# A helical minibinder against a DUF2237 protein

The target is a DUF2237 domain-containing protein from Halobacteriales: MTDEPDRNVYGTELRPCSAEPETGFLRDGHCRHLRRDPGRHEVCAVLTEEFLQFSKSQGNDLMTPQPELDFPGLEPGDRWCLCLPRWIEAREAGHAPRIVLEATHERVLDEIDPDTLREYEFDPRDESD

The starting binder has 63 residues: NKKEKRKYLFIKGLFILMIYLARKGLESDDKIIEMYENIKKLVKKAGLRKEYVQKLFGFVDIQ

Here is the predicted structure of the unmutated complex.
Amino acid sequence: MTDEPDRNVYGTELRPCSAEPETGFLRDGHCRHLRRDPGRHEVCAVLTEEFLQFSKSQGNDLMTPQPELDFPGLEPGDRWCLCLPRWIEAREAGHAPRIVLEATHERVLDEIDPDTLREYEFDPRDESD
Amino acid sequence: NKKEKRKYLFIKGLFILMIYLARKGLESDDKIIEMYENIKKLVKKAGLRKEYVQKLFGFVDIQ
């Protein structure tokens, strides 16, 4: 693997996913591709209550804080760099959250068809302040 | 079972160490990958109940 700039699924510069909560494996707000990240936290998702409850049922409790891992606990409406296999698991079960494509790493295309990604696209203009 | 809980806590500690080293960039990618593979082998060998195994991998997945 070369040290190339991180690009999103459009092939442009990877945009930040979330600064509050500060997400990303490096806690730098970006859903980067890192060989040393075994979870591949590359999908910028807008979380829902449905997804959070489903994920908890599958052993991935995203709601409870884990201070020793610098994990704040998440709520519906938060954006977070989700583990790629966990997003796929949720989609196969009919519970996947929408994706911010400009903040989602291009490497997810190794596993997810572009048409599938477009089906789950989140429109940032729908986000209320 | 106290023996099972000790195995769980030990393996949990290994995951936390691995995540810390990876996040801080204190080990090479290849070493982190090796650590992860070795921890996975320990999980299989430990014979832990399903709930403990799910919690252990949950620590990696929430990052």
């Amino acid at each position: 693997m070369t040290d190339e700039p991180d690009r999103n699924v459009y092939g442009t510069e990877l945009r930040p996913c979330s600064a509050e909560p500060e997400t990303g494996f490096l806690r730098d707000g970006h859903c980067r591709h890192l060989r040393r990240d075994p979870g591949r936290h590359e999908v910028c998702a807008v979380l829902t209550e449905e997804f959070l409850q489903f994920s908890k049922s599958q052993g991935n409790d995203l709601m409870t804080p884990q201070p020793e891992l610098d994990f704040p606990g998440l709520e519906p409406g938060d954006r977070w760099c989700l583990c790629l296999p966990r997003w796929i698991e949720a989609r196969e079960a009919g519970h996947a959250p929408r994706i911010v494509l400009e903040a989602t790493h291009e490497r997810v295309l190794d596993e997810i068809d572009p048409d599938t990604l477009r089906e789950y696209e989140f429109d940032p203009r729908d986000e209320s302040d | 079972n106290k023996k099972e809980k000790r195995k769980y806590l030990f393996i949990k500690g290994l995951f936390i160490l691995m995540i810390y080293l990876a996040r801080k960039g204190l080990e090479s990618d290849d070493k982190i990958i090796e650590m992860y593979e070795n921890i996975k082998k320990l999980v299989k060998k430990a014979g832990l109940r399903k709930e403990y195994v799910q919690k252990l991998f949950g620590f990696v997945d929430i990052q």

The site consists mostly of target loops. It offers hydrophobic footholds at Phe25, Pro38, Leu69 and Phe71, and positive charge at Arg27, Arg35, Arg36 and Arg86. The binder's first helix lies against Phe25 and Leu69, its second faces Arg35, Arg36 and Pro38, and the end of its third reaches His41 and Arg86.

Each candidate makes one swap in the running best, initially the starting binder. All structures and effects on binding are computed, and none has been tested experimentally.

## Helix 1 against Leu69 and Phe25

Were the binder to take on I16E, the predicted result would be a loss of binding. Ile16 rests against the target's Leu69, whereas glutamate finds no lasting partner. The binder's Ile19 also leaves Leu69, and its Val60 loses a backbone hydrogen bond to the target's His41. A charge probably disrupts this small hydrophobic cluster.

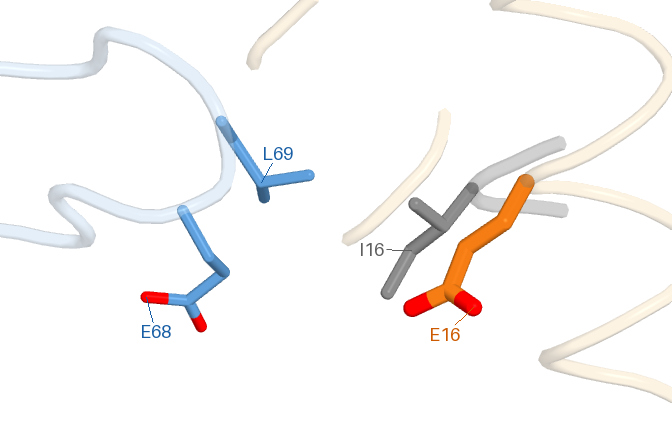
I16E beside the target's Glu68 and Leu69, with the old side chain gray, the new one orange and target residues blue. In every panel, a dashed line is a polar contact in that particular model; the text goes by what most predictions agree on, which may be fewer bonds.

The next candidate carries R23Q and is predicted to bind about as strongly as the running best. Arg23 hydrogen bonds to the target backbone at Phe25 and Leu69, but sits against the similarly charged Arg27. Glutamine keeps the Phe25 bond and leans on that residue, while the binder's Gln63 loses touch with Leu69. Relief from repulsion may offset the missing bond. Arg23 stays.

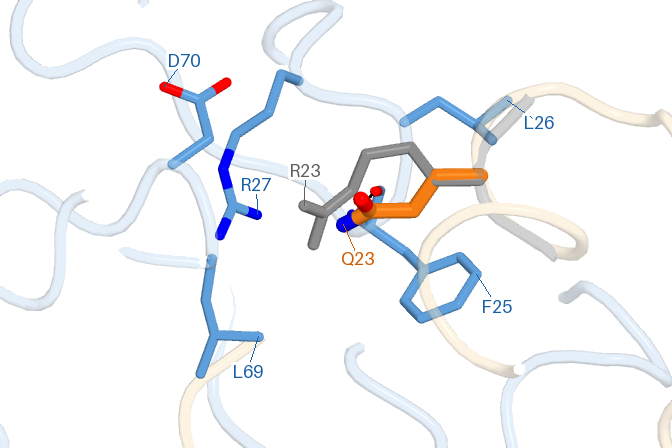
R23Q near the target's Phe25, Arg27 and Leu69.

Computationally, the binder carrying R23W compares very unfavorably with the running best. It has no reliable placement on the target, so there are no new contacts to read. A bulky indole may be unable to fit where arginine reaches the target backbone.

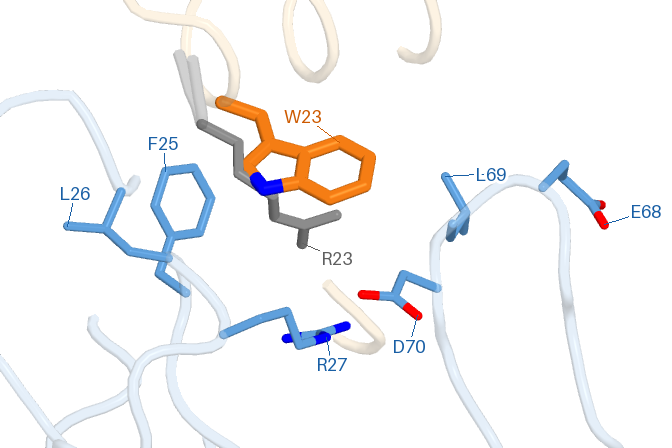
R23W with the target's Phe25, Arg27, Leu69 and Asp70.

In silico, A22Q should sharply lower affinity. Ala22 nestles against the target's Phe25 and Arg36, and its backbone hydrogen bonds to Arg36. With glutamine the binding arrangement becomes uncertain; my guess is that so close an approach leaves little room for a longer side chain.

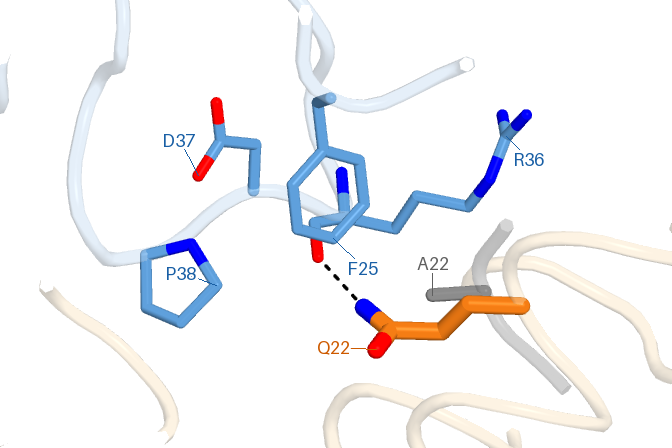
A22Q beside the target's Phe25, Arg36 and Pro38.

R23L is expected to be highly detrimental relative to the running best. Again the model finds no convincing arrangement. Leucine is smaller than arginine, so bulk alone cannot explain this position. Since glutamine is tolerated and both hydrophobic replacements fare badly, the likely requirement is a flexible polar side chain that bonds to the target backbone.

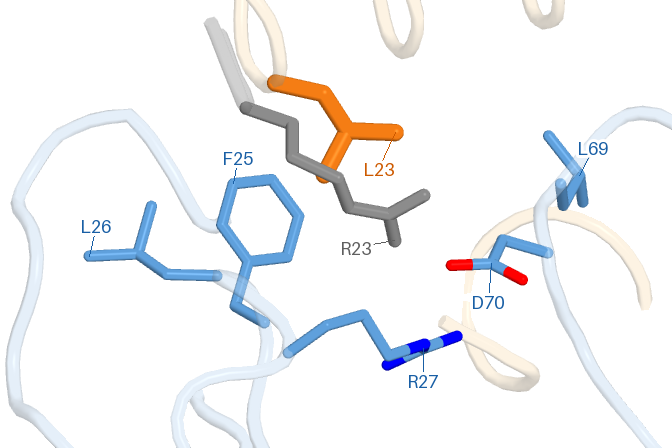
R23L near the target's Phe25, Arg27 and Leu69.

## The C-terminus beside His41

Predicted affinity following Q63W turns out lower. The binder's terminal Gln63 lies against the target's Phe25, His41 and Leu69, with backbone hydrogen bonds to Arg27 and His41. Tryptophan gives up both interactions with His41. The binder's Ile19 also parts from Leu69, and its Ile62 from the target's Leu62 and Gln66, suggesting that the large ring displaces its surroundings.

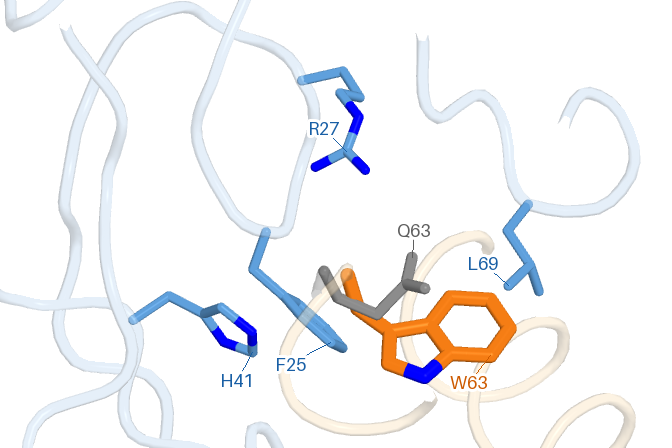
Q63W among the target's Phe25, Arg27, His41 and Leu69.

## Around Pro38

Were the binder to take on M18F, the model would predict improved binding. Met18, on helix 1, only grazes the target's Pro38, while phenylalanine settles against it. Aromatic faces pair well with proline rings, which may outweigh the binder's Gln63 losing its bond to His41 and its contact with Leu69. This candidate becomes the running best.

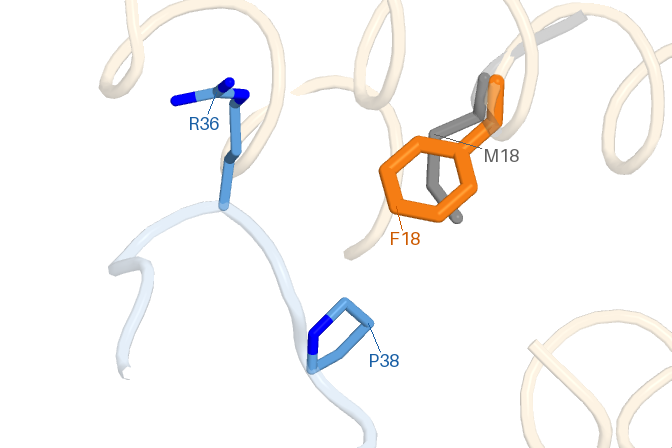
M18F beside the target's Arg36 and Pro38.

With Y36W added, the binder is predicted to bind more strongly than the running best. Both tyrosine and tryptophan at this helix 2 position lie against the target's Pro38, so no new partner explains the gain. The broader indole may cover the proline more fully. Trp36 is carried forward alongside Phe18.

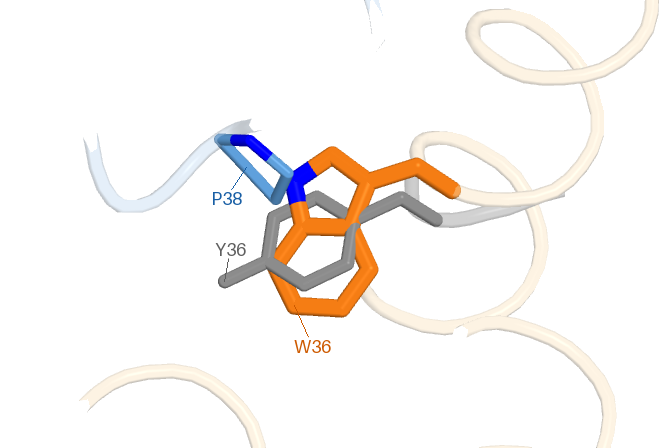
Y36W beside the target's Pro38.

## The rim of the interface

Computationally, the binder carrying G58S compares favorably with the running best. Gly58, on helix 3, just brushes the target's Asn60, and serine only skims Gly59 and Asn60. Such light contact explains little, though replacing a flexible glycine could steady the helix. Ser58 joins the running best.

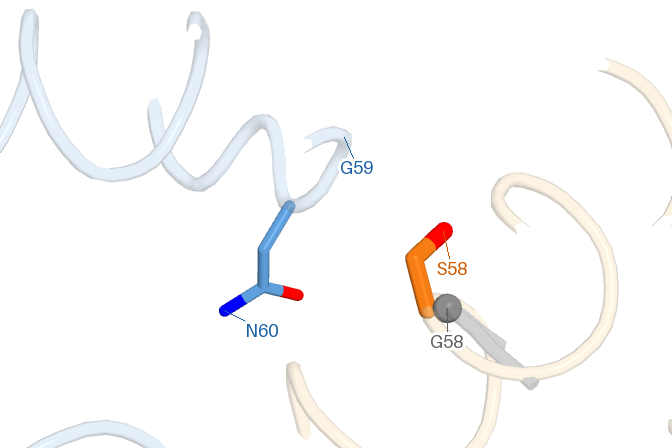
G58S near the target's Gly59 and Asn60.

In silico, E27D should leave affinity about where it is. Neither acid in this binder loop makes sustained contact with the target, so shortening the side chain while keeping its charge plausibly matters little. Glu27 stays.

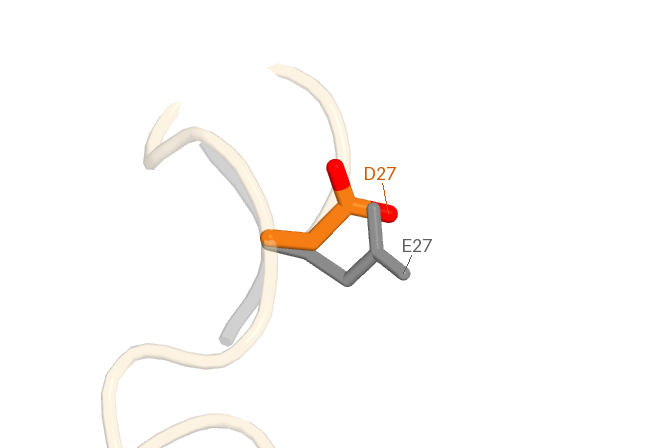
E27D, with no target residue close enough to be drawn.

G25S is expected to be neutral relative to the running best. Gly25, in the same binder loop, scarcely reaches the target's Arg36. Serine forms a hydrogen bond to it, but the binder's Asp29 no longer rests against the target's Arg35. The two changes may cancel, and the swap is not kept.

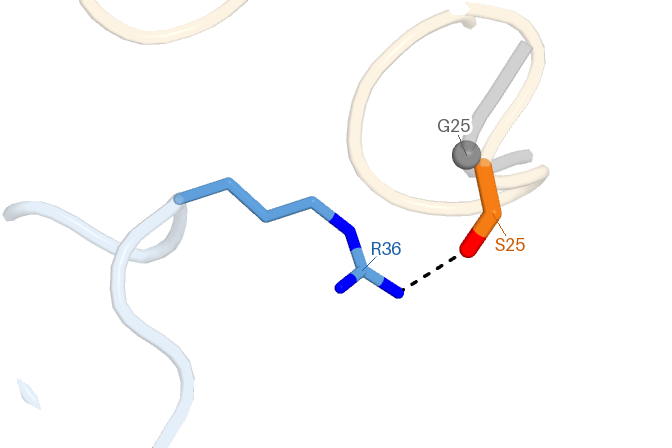
G25S beside the target's Arg36.

## Packing along helices 2 and 3

Computed affinity following I62M turns out essentially unchanged. The binder's Ile62 fits against the target's Leu62, Gln66 and Phe71, and in the running best its backbone bonds to Trp80. Methionine keeps all but the Leu62 contact, so this patch seems to accept more than one hydrophobic shape. Isoleucine is retained.

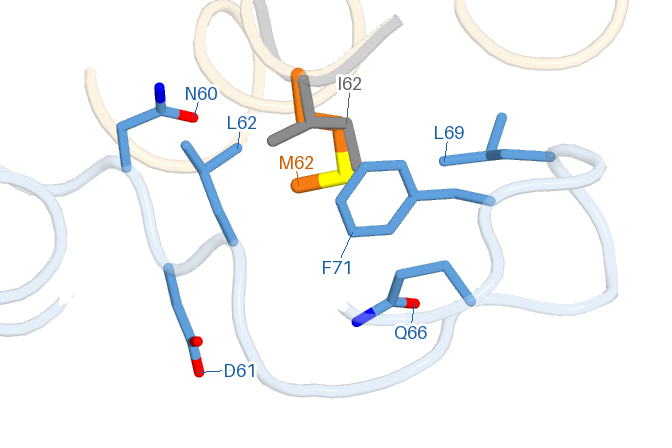
I62M among the target's Leu62, Gln66 and Phe71.

Were the binder to take on I33Y, the modelled result would be weaker binding. Ile33, on helix 2, lies along the target's Arg35. Tyrosine holds no stable contact there, and the binder's Asp29 stops packing against the target's Arg36. A compact aliphatic group seems to fit beside these arginines better than a long ring.

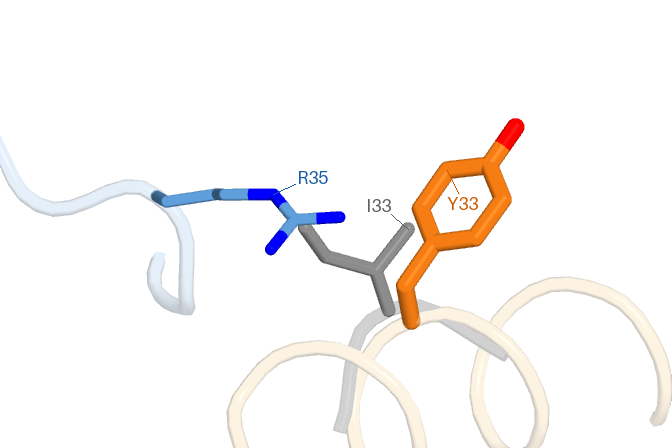
I33Y beside the target's Arg35.

The W36F candidate is predicted to bind about as strongly as the running best. Phenylalanine still covers the target's Pro38, as tyrosine and tryptophan do. That weakens the idea that ring size explains the earlier gain; shedding tyrosine's hydroxyl could matter instead, though the contacts cannot settle it. Trp36 stays.

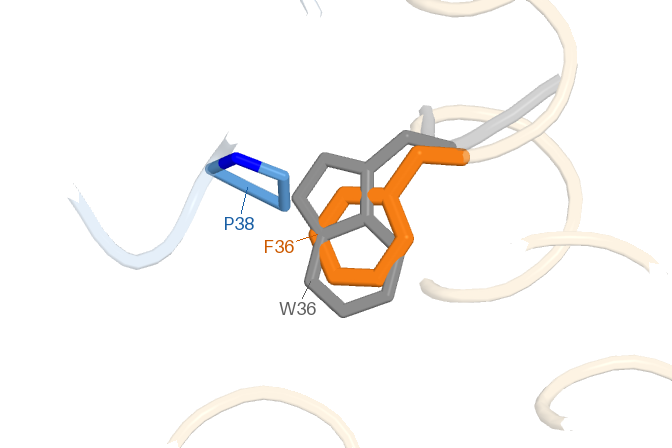
W36F beside the target's Pro38.

Computationally, the binder carrying F59Y is comparable to the running best. Phe59, on helix 3, touches the target's Gln66 and Leu69, while tyrosine keeps only Leu69. A ring against that leucine may be sufficient, with the hydroxyl adding no evident bond. Phe59 is retained.

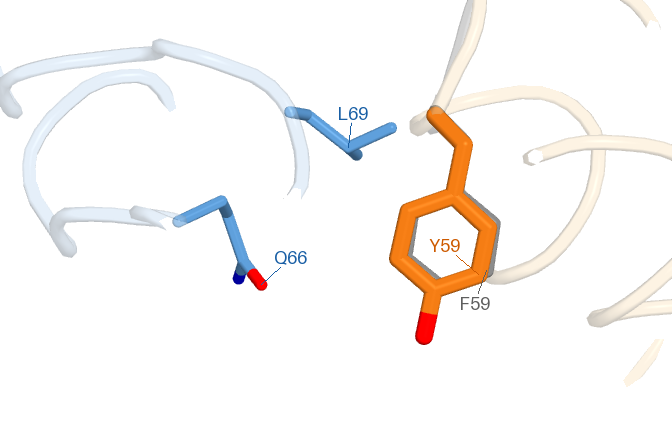
F59Y near the target's Gln66 and Leu69.

## Between Arg86 and Pro38

In silico, D61L should greatly lower affinity. The binder's Asp61 forms a salt bridge with the target's Arg86, sits against Cys83 and bonds through its backbone to His41. Leucine manages only glancing contact with Gly39 and Cys83. The neighboring Ile62 loses its hold on the target's Gln66 and Trp80, and contacts gained elsewhere do not compensate. The charge pair probably anchors this end of helix 3.

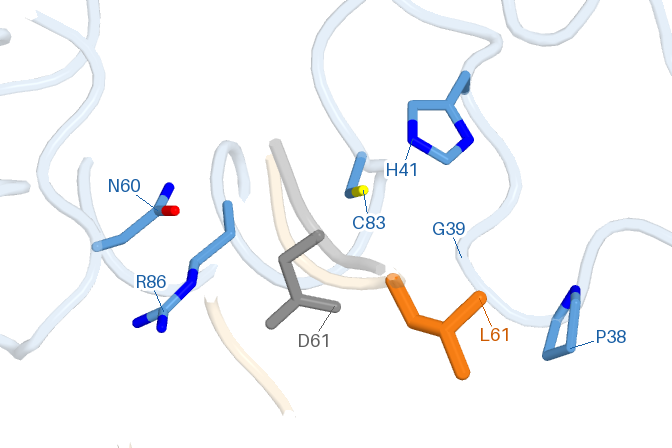
D61L among the target's Gly39, His41, Cys83 and Arg86.

F18V is expected to be strongly detrimental relative to the running best. Valine loses phenylalanine's contact with the target's Pro38 and finds no substitute, although the binder's Gln63 picks up His41. Taken with methionine's marginal contact, this suggests that position 18 needs reach and a broad face as well as hydrophobicity.

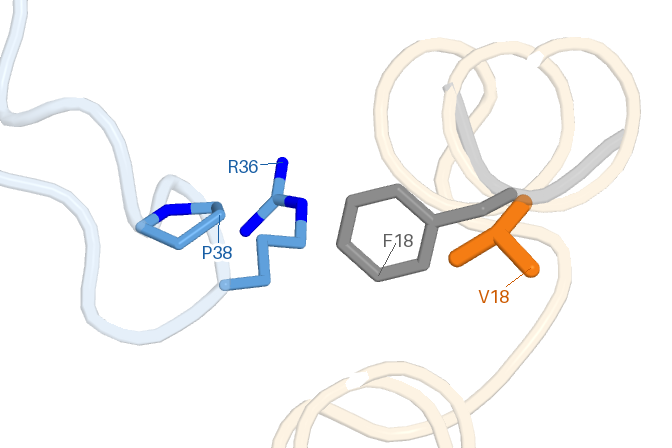
F18V near the target's Arg36 and Pro38.

## The flanks at Arg27 and Gln58

Predicted affinity following Q63D turns out much lower. In the running best, Gln63 touches the target's Phe25 and bonds to Arg27 through both backbone and side chain. Aspartate keeps the first two interactions and makes a salt bridge to Arg27, so its own contacts do not explain the drop. The binder's Ile62 does lose its backbone bond to Trp80, hinting that the shorter acid pulls the terminus out of position.

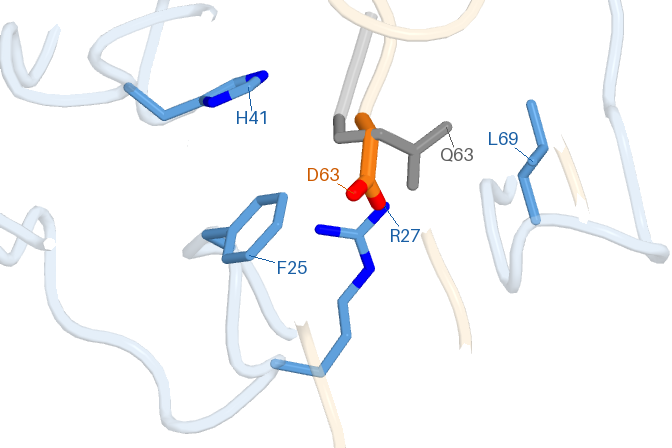
Q63D among the target's Phe25, Arg27, His41 and Leu69.

With Q54M, the binder is predicted to bind about as strongly as the running best. Glutamine and methionine at this helix 3 position both merely skirt the target's Gln58 and Gly59, presumably leaving little surface to bury. Gln54 stays.

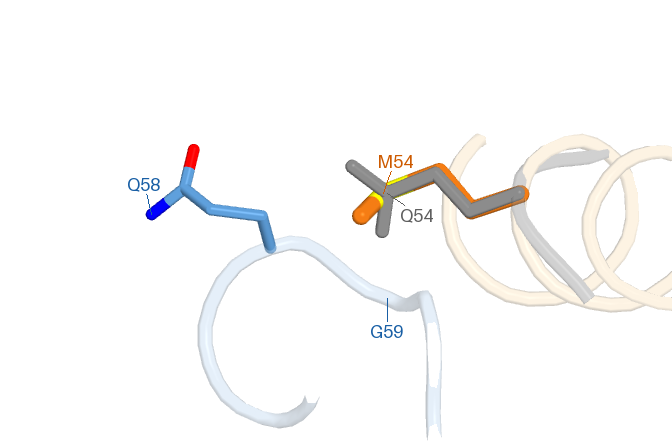
Q54M near the target's Gln58 and Gly59.

## The interface as a whole

The best design carries M18F+Y36W+G58S. It has a confidently modelled interface and is predicted to bind far better than the starting binder.

Its sequence is: NKKEKRKYLFIKGLFILFIYLARKGLESDDKIIEMWENIKKLVKKAGLRKEYVQKLFSFVDIQ

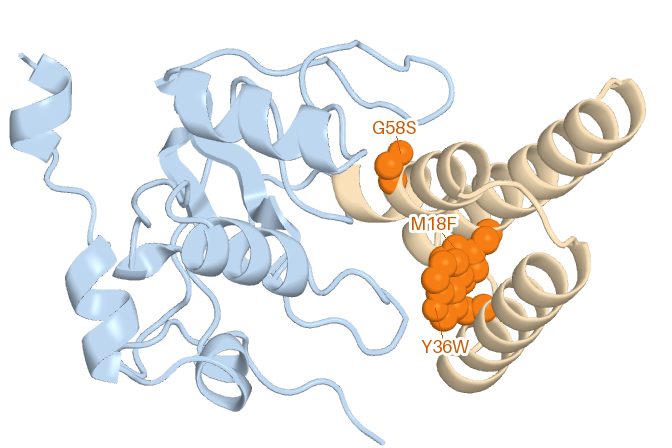
The final complex, with the target pale blue, the binder pale orange and the side chains changed by M18F+Y36W+G58S as orange spheres.

The predictions favor aromatic rings around the target's Pro38: phenylalanine at binder position 18, and tryptophan or phenylalanine at 36. They favor a hydrophobic face toward the target's Leu69 and Phe71, supplied by Ile16, Ile19, an aromatic residue at 59, and isoleucine or methionine at 62. Serine is preferred to glycine at 58, possibly for the sake of the helix.

The polar contacts appear to depend on placement. The modelled binder does best with Asp61 facing the target's Arg86, arginine or glutamine at 23 to bond to the target backbone, and glutamine at 63. Its Asp29 and Asp30 also form salt bridges in the target's Arg35 and Arg36 patch, though no swap tests them.

The predictions argue against an acid at binder position 16, a short branched residue at 18, hydrophobic replacements at 23 or 61, and added bulk at 22, 33 or 63. Nor do they reward every acid placed near a target arginine: aspartate at 63 makes its salt bridge, yet predicted binding falls steeply.